Designing an antibody Fv against a DUF1272 domain-containing protein

Target, a DUF1272 domain-containing protein: MLQLRPNCECCNRDLPNESLDARICTFECTFCSDCAESKLNNTCPNCRGELVRRPRRPAAALARNPASTERVFNPAGCTPA

Starting Fv: VH: EVKLEESGGGLVQPGGSMKLSCAASGFDIRRYYMDWVRQSPEKGLEWVAEIFGSKHGGAIHYAESVKGRFTVSRDDSKSSVYLQMNSLRAEDTGIYYCSGANRGYWGQGTLVTVSA VL: QVVLTQSPGIMSASPGEKVTITCSASSSVKRMYWFQQKPGTSPKLWIYSTSNLASGVPARFRGSGSGTSYSLTISRMEAEDAATYYCQQDSSLPVTFGGGTKLEIK

Here is the predicted structure of the unmutated complex.
Amino acid sequence: MLQLRPNCECCNRDLPNESLDARICTFECTFCSDCAESKLNNTCPNCRGELVRRPRRPAAALARNPASTERVFNPAGCTPA
Amino acid sequence: EVKLEESGGGLVQPGGSMKLSCAASGFDIRRYYMDWVRQSPEKGLEWVAEIFGSKHGGAIHYAESVKGRFTVSRDDSKSSVYLQMNSLRAEDTGIYYCSGANRGYWGQGTLVTVSA
Amino acid sequence: QVVLTQSPGIMSASPGEKVTITCSASSSVKRMYWFQQKPGTSPKLWIYSTSNLASGVPARFRGSGSGTSYSLTISRMEAEDAATYYCQQDSSLPVTFGGGTKLEIK
């Protein structure tokens, strides 16, 4: 099932299910639209695949299958140290 | 603090074998792909191989010049990536770096000299 | 494979001069990376995804370009900027690097 991760890996911005700003790769790495476009050129830094709009989970499905609480924030992903 | 540390380099005769290690600390190699990049005066910086994070399918790709002779592997429990080099040639001589997170982190390099 | 040709191979600049280093790709790429290397050290990521400065890189650096033509610009040369700069593409395998531009201070 698609993992709805809670934040942008680049800037740590919250990306709840209702957000229209979440972008994902095929392995569900998650970035906000600003970072995906300006820093990543819509390409996942972890798998080199495309970043596309994350679909939102319908409310009934969300109740049964809640969003992930696994928070991944890695400054190296978009702005290497 | 992120650290990558290569080891295992040295002198080897043509046709010989050598295994390089890259120990990573301070980041999760399961999420990020790692590379081997080598450097020599003749060829400059040359990408050798990559291995994607195990959470991202773990795909492995090689430069044509090393395909069939070099093998990349990983041990996630040791946070380490390896480069097994077989059938070594003089043109494989150089400093071998491991790098990670889209080449944002680099180790110090380990010298490999292939000489008769 | 995509061949990256850097120009110039070597250049000198006085403090305060504007420096421009170019990287030409043999076919179109989606983005360019730049690395700084000083003698006896590993390369350091300097500019990523064409125009983004890596952490700790001074604001006098700028990356730009698209398609087959990319550049690294230093608005005002400083002595500490003397180094070799490499461009790199990862839009198609194999990953390739430019031959480097050695930038020296006058």
């Amino acid at each position: 099932m698609l993992q709805l991760r809670p934040n942008c890996e680049c800037c740590n911005r919250d990306l709840p299910n209702e957000s229209l700003d979440a972008r994902i790769c095929t392995f569900e790495c998650t970035f906000c639209s600003d970072c995906a476009e300006s820093k990543l050129n819509n390409t996942c830094p972890n798998c080199r695949g495309e970043l596309v709009r994350r679909p939102r989970r319908p409310a009934a499905a969300l109740a049964r299958n809640p969003a992930s609480t696994e928070r991944v924030f890695n400054p190296a992903g978009c702005t290497p140290a | 603090e992120v650290k990558l540390e290569e080891s295992g380099g040295g002198l080897v005769q043509p046709g010989g074998s050598m295994k390089l290690s890259c120990a990573a600390s301070g980041f999760d190699i399961r999420r990020y792909y790692m590379d081997w990049v080598r450097q020599s005066p003749e060829k400059g910086l040359e990408w050798v191989a990559e291995i994607f994070g195990s959470k991202h399918g773990g795909a492995i790709h090689y430069a044509e010049s090393v395909k069939g002779r070099f093998t990349v592997s990983r041990d996630d429990s040791k946070s380490s990536v390896y480069l097994q080099m077989n059938s070594l040639r003089a043109e494989d001589t150089g400093i071998y770096y491991c790098s990670g997170a889209n080449r944002g982190y680099w180790g110090q390099g380990t010298l490999v000299t292939v000489s008769a | 494979q995509v061949v990256l040709t850097q120009s110039p191979g070597i250049m000198s600049a006085s403090p305060g001069e504007k420096v421009t280093i170019t990287c030409s790709a043999s076919s179109s790429v989606k983005r360019m990376y730049w690395f700084q290397q000083k003698p006896g050290t590993s390369p350091k990521l300097w500019i990523y995804s064409t125009s983004n400065l890596a952490s700790g890189v001074p604001a006098r650096f700028r990356g730009s370009g698209s398609g087959t033509s990319y550049s690294l610009t230093i608005s005002r040369m400083e002595a500490e900027d003397a180094a070799t700069y490499y461009c790199q593409q990862d839009s198609s395998l194999p990953v390739t690097f430019g031959g480097g531009t050695k930038l020296e201070i006058k």

The site is mostly loops. Target Thr43 to Arg48 meet both antibody chains, with Arg48 forming a salt bridge to VH Glu50. VH also reaches Phe27, Glu70, Val72 and Asn74, while VL covers helical Ser38 and Lys39 and the tail from Cys78 to Ala81.

Binder residues are marked VH or VL, unmarked residues are the target's, and numbering is sequential along each chain. All structures and outcomes here are computed predictions about the interface, not measurements. Each design is compared with the baseline, the best design so far.

1. Q: What follows from mutating VH Lys55 to Ile in CDR-H2 and VL Tyr48 to Thr in the framework?
A: The design ranks worse and is dropped. VH Lys55 only grazes Phe27, but VL Tyr48 lies against Lys39, Cys78, Thr79 and Pro80 and hydrogen-bonds to the Cys78 backbone. Losing that broad ring may be the cost, though the variant has no reliable pose to confirm it.

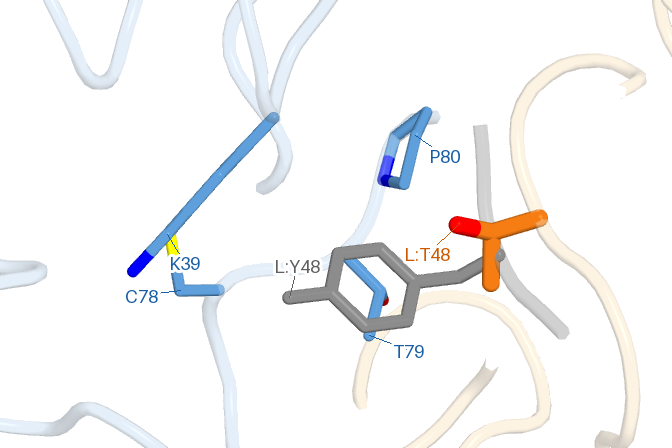
VL Tyr48 to Thr near Lys39 and Cys78 to Pro80, with the old side chain gray, the new one orange and target residues blue. Throughout, dashed lines are the polar contacts of just the one model drawn; some don't hold up in repeat predictions, and the text doesn't count them.

2. Q: How does CDR-H3 respond to VH Asn102 to Phe with VH Arg103 to Leu?
A: The pair is predicted to impair binding, so the baseline stays. VH Asn102 brushes Pro45, and VH Arg103 sits near the similarly charged Arg48. Removing that charge might have relieved repulsion, and without a dependable pose the decline is unexplained.

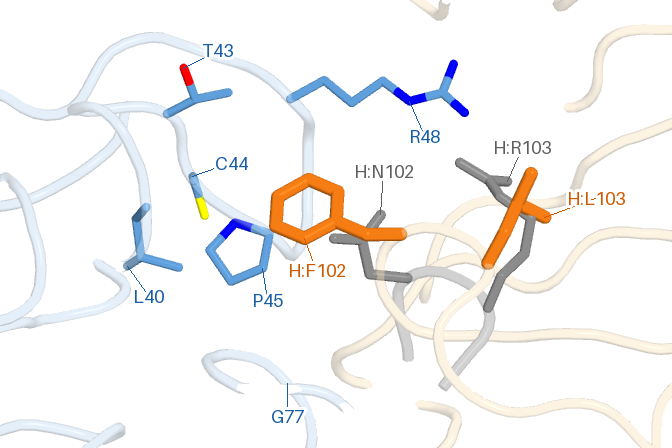
VH Asn102 to Phe and VH Arg103 to Leu near Pro45, Arg48 and Gly77.

3. Q: What about VH Glu50 to Gln and VH Phe52 to Arg, both in CDR-H2?
A: Predicted affinity decreases, and neither is kept. In the baseline, VH Glu50 pairs with Arg48 and VH Phe52 rests on Cys47. The variant's placement is uncertain, but removing an acid and adding a base plausibly makes this patch repel Arg48.

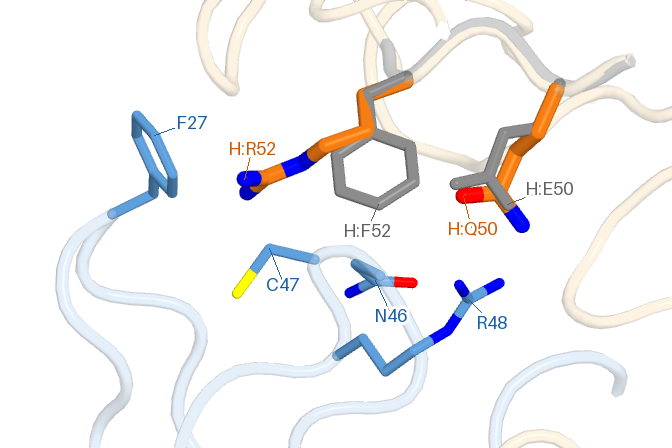
VH Glu50 to Gln and VH Phe52 to Arg, overlaid on the baseline pose beside Phe27, Asn46, Cys47 and Arg48.

4. Q: What does VH Glu50 to Leu do alone?
A: The modelled interface deteriorates, and the baseline stands. No trustworthy pose emerges, but leucine cannot form the salt bridge to Arg48, which suggests that the negative charge matters here.

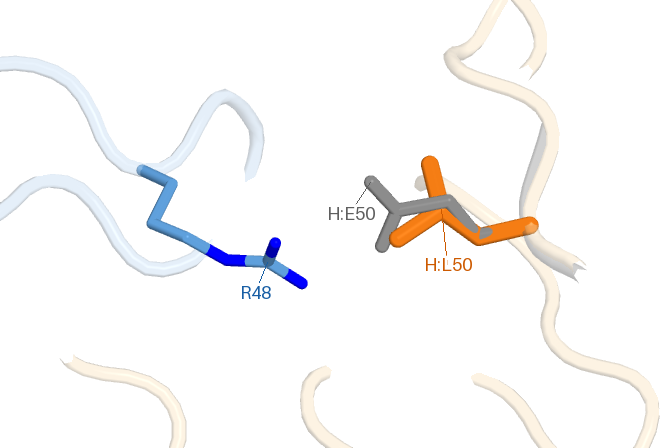
VH Glu50 to Leu, overlaid on the baseline pose beside Arg48.

5. Q: How do VH Asn102 to Ile in CDR-H3 and VL Val95 to Tyr in CDR-L3 fare?
A: This design ranks worse and is set aside. The original residues only skim Pro45 and Arg48, respectively. Their replacements cannot be placed with confidence, so the contacts offer no explanation.

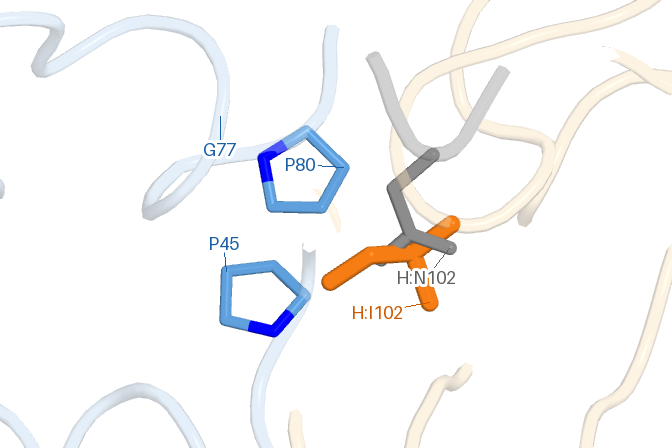
VH Asn102 to Ile near Pro45, Gly77 and Pro80.

6. Q: What is the effect of VL Ser49 to Glu in CDR-L2?
A: It is predicted to impair binding and is not retained. The serine hydrogen-bonds to the Lys39 backbone. A charged glutamate cannot donate such a bond and may sit poorly near backbone carbonyls, although its pose is unresolved.

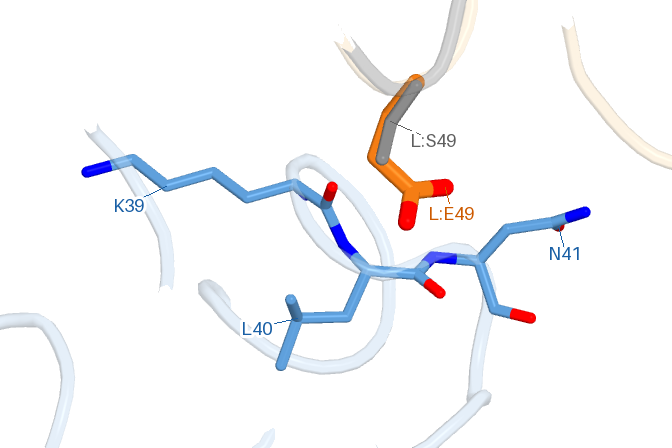
VL Ser49 to Glu, overlaid on the baseline pose beside Lys39, Leu40 and Asn41.

7. Q: What happens with VH Tyr32 to Ser in CDR-H1 and VL Tyr48 to Phe in the framework?
A: The modelled interface improves, and both mutations enter the baseline. VH Ser32 gives up the tyrosine's packing on Asn46 and Asn74 and its hydrogen bond to Asn74. VL Phe48 keeps Lys39 but loses the tail contacts, including the Cys78 hydrogen bond. Meanwhile, VH His56 gains contact with Cys29. The Fv may settle differently, but so many losses do not readily explain an improvement.

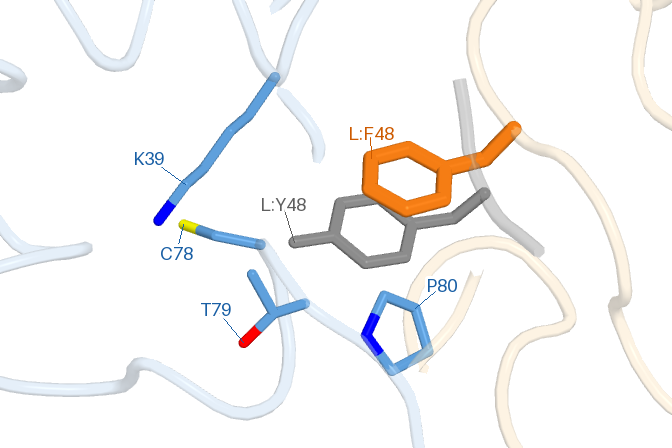
VL Tyr48 to Phe near Lys39, Cys78, Thr79 and Pro80.

8. Q: Where do VH Gly57 to Asn in CDR-H2 and VL Ser55 to Gly in CDR-L2 lead?
A: The ranking is about the same, and the baseline is unchanged. VH Asn57 makes fuller contact with Phe27. VL Gly55 retains the backbone hydrogen bond to Pro80 but loses Ala81, and a salt bridge from VL Asp90 to Arg48 disappears. The gain and losses may cancel.

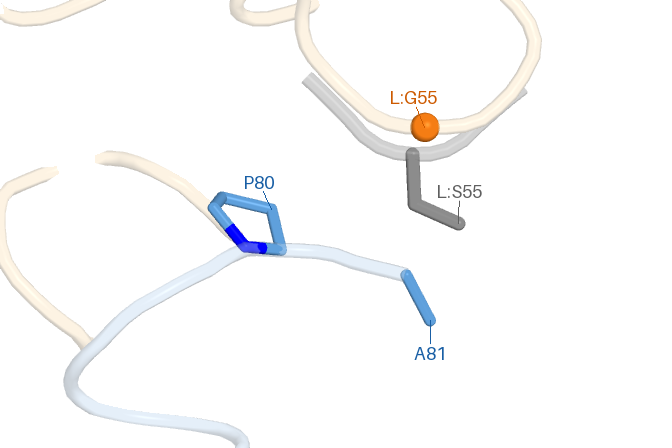
VL Ser55 to Gly near Pro80 and Ala81.

9. Q: What comes of VH Tyr105 to Val in CDR-H3 with VL Ser55 to Ala?
A: Predicted affinity increases greatly, making this the baseline. VH Val105 loses the tyrosine's contacts with Ala76 and Pro80, while VL Ala55 preserves the Pro80 backbone bond and Ala81 packing. Elsewhere, VH Tyr33 now packs against Arg48, VH Ala101 against Ala76 and VH Asn102 against Pro45, as VL gives up some contacts with Lys39 and Asn41. Removing the bulky ring may let VH sit closer, but neither mutation can be credited alone.

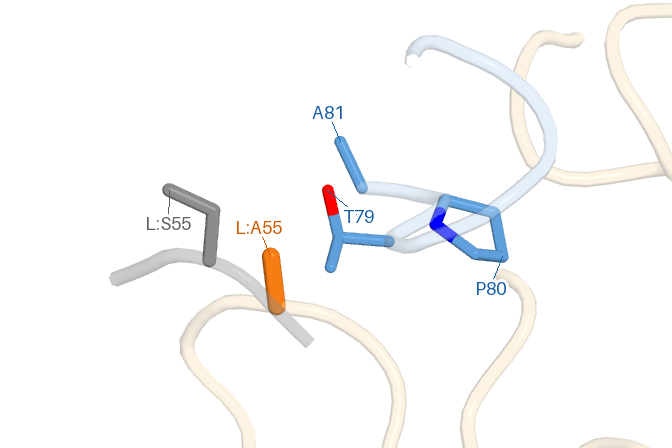
VL Ser55 to Ala near Thr79, Pro80 and Ala81.

10. Q: How about VH His56 to Tyr in CDR-H2 with VH Asn102 to Asp?
A: The design ranks far worse and is discarded. VH Tyr56 keeps the histidine's contacts with Phe27, Cys29 and Asn46 and adds Cys47. VH Asp102, however, loses close packing with Pro45 and Gly77, along with the baseline's hydrogen bond to the Gly77 backbone. Aspartate lacks asparagine's amide donor, a plausible cause.

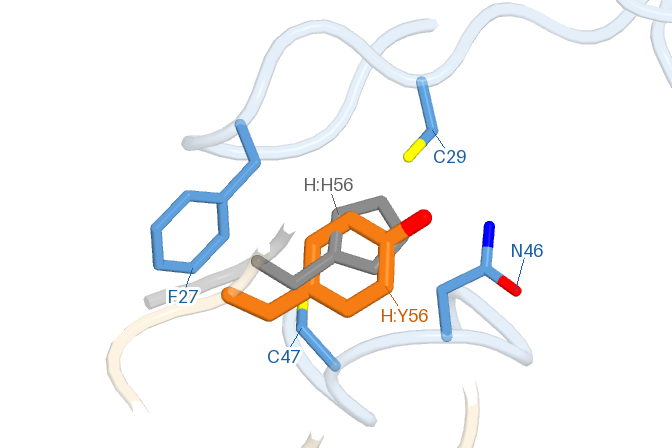
VH His56 to Tyr near Phe27, Cys29, Asn46 and Cys47.

11. Q: What does VL Ala54 to Leu do in CDR-L2?
A: Predicted affinity decreases, so alanine stays. Alanine lightly touches Pro80 and Ala81, whereas leucine presses against Thr79. VL Phe48 and VL Ser49 gain contacts, but VH Asn102 loses its Gly77 hydrogen bond and VL Arg31 its Thr43 packing. The extra bulk may shift the target away from CDR-H3.

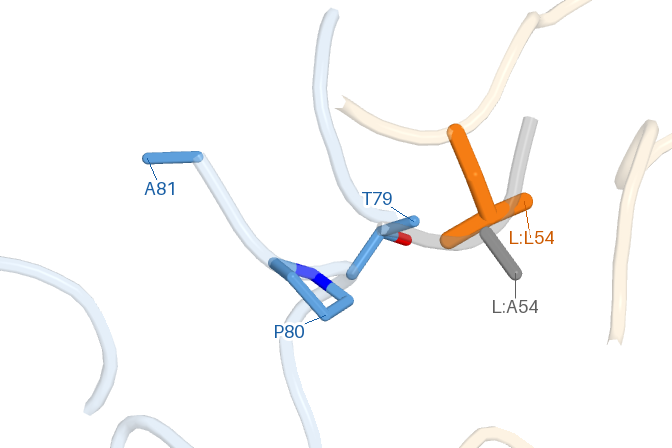
VL Ala54 to Leu near Thr79, Pro80 and Ala81.

12. Q: What results from VH Tyr33 to Asn in CDR-H1 and VH Gly104 to Arg in CDR-H3?
A: The modelled interface deteriorates sharply, and the baseline holds. VH Asn33 trades ring packing against Arg48 for a hydrogen bond to the Asn46 backbone. Where glycine hardly reaches the tail, VH Arg104 bonds to the Ala76 and Gly77 backbones, and VH Asn102 loses its hold on Gly77. The new bonds appear to displace more useful contacts.

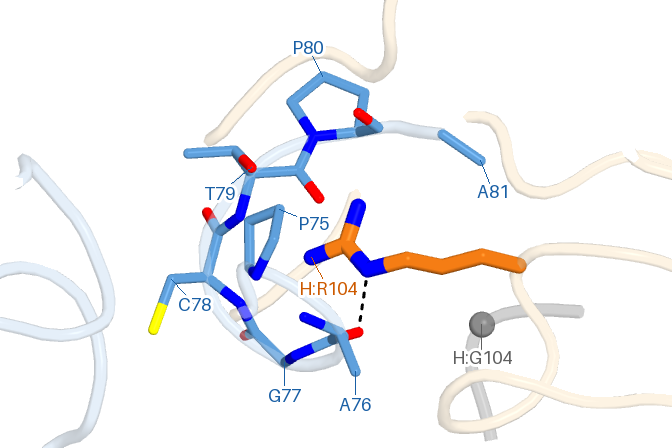
VH Gly104 to Arg beside the target stretch from Pro75 to Ala81.

13. Q: How do VH Arg31 to His in CDR-H1 and VL Ala55 to Ser fare?
A: Together they are predicted to impair binding severely, and both are dropped. VH His31 lacks the arginine's salt bridge to Glu70 and close packing on Val72, though it also avoids the like charge of Arg5. VL Ser55 makes the same contacts as alanine. The lost salt bridge is a likely contributor, but the serine also undoes part of design 9.

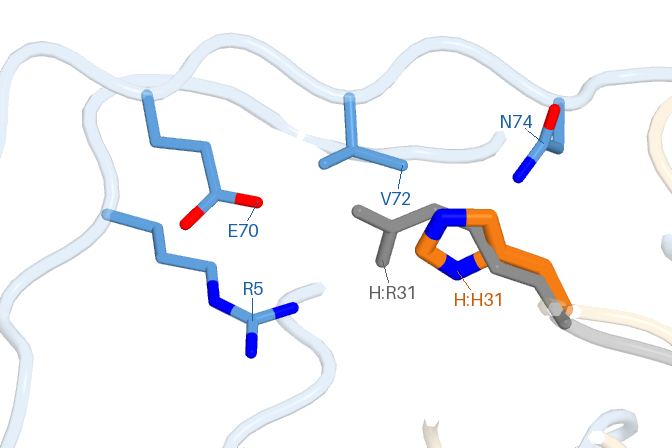
VH Arg31 to His near Arg5, Glu70, Val72 and Asn74.

14. Q: What happens when VH Gly57 to Phe accompanies VH Asn102 to Asp?
A: Predicted affinity decreases steeply, leaving the baseline in place. VH Phe57 rests against Phe27, which glycine scarcely reaches, while VH Asp102 keeps Pro45 but loses Gly77. VH His56 also loses Cys29, and VL Ala55 its Pro80 bond. The parallel with design 10 casts suspicion on the aspartate without isolating it.

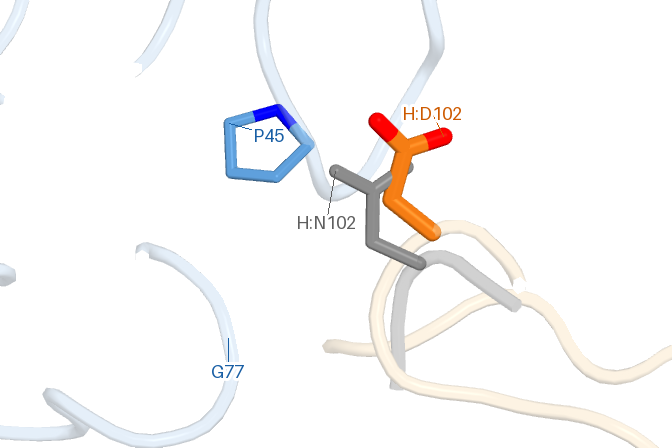
VH Asn102 to Asp near Pro45 and Gly77.

15. Q: What is the effect of VL Ser49 to Tyr in CDR-L2?
A: It is predicted to improve binding and joins the baseline. The backbone hydrogen bond to Asn41 persists, and the ring adds packing across Leu40, Asn41 and Thr43. VL Asn52 exchanges a bond to Ser38 for one to Asn41, VL Ala54 gains Ala81, and VL Arg31 leaves Thr43. A neutral ring probably covers surface that serine cannot reach, without the charge that glutamate brings.

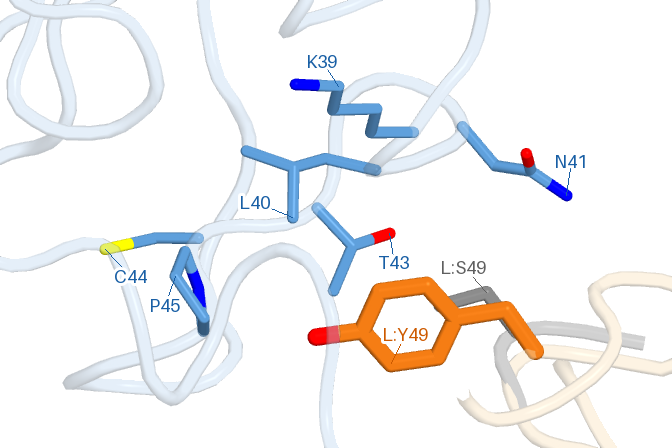
VL Ser49 to Tyr near Leu40, Asn41 and Thr43.

Design 15 is the best overall, ranking far better than the start with a confidently predicted interface. It carries VH Tyr32 to Ser, VH Tyr105 to Val, VL Tyr48 to Phe, VL Ser49 to Tyr and VL Ser55 to Ala.

Final Fv: VH: EVKLEESGGGLVQPGGSMKLSCAASGFDIRRSYMDWVRQSPEKGLEWVAEIFGSKHGGAIHYAESVKGRFTVSRDDSKSSVYLQMNSLRAEDTGIYYCSGANRGVWGQGTLVTVSA VL: QVVLTQSPGIMSASPGEKVTITCSASSSVKRMYWFQQKPGTSPKLWIFYTSNLAAGVPARFRGSGSGTSYSLTISRMEAEDAATYYCQQDSSLPVTFGGGTKLEIK

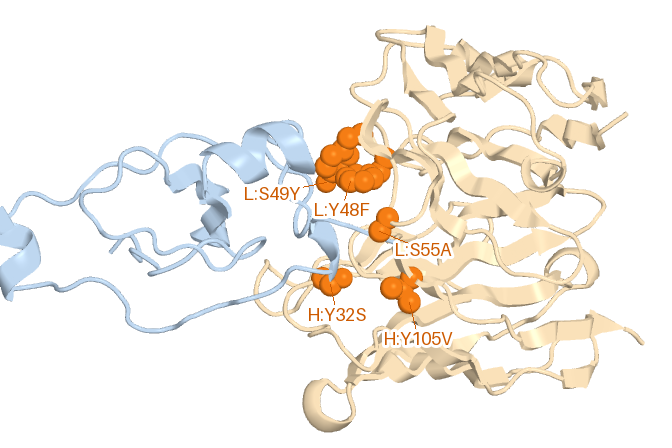
The final complex, with the target pale blue, the binder pale orange and side chains that differ from the start as orange spheres.

For this target, single mutations give the clearest guidance. The predictions favor an acid at VH 50 facing Arg48, a neutral aromatic at VL 49 over Leu40, Asn41 and Thr43, and a small residue at VL 54 beside the tail.

With the lesser certainty of paired mutations, they favor VH Arg31 opposite Glu70, the VH Asn102 amide at Gly77, and rings at VH 33 and VH 52 around Arg48. Near the tail, they prefer VL Phe48 with the compact VH Gly104, VH Val105 and VL Ala55.

They disfavor acids at VL 49 or VH 102, loss of the VH Glu50 charge, and added bulk that gains a local contact at the expense of the bond between VH Asn102 and Gly77.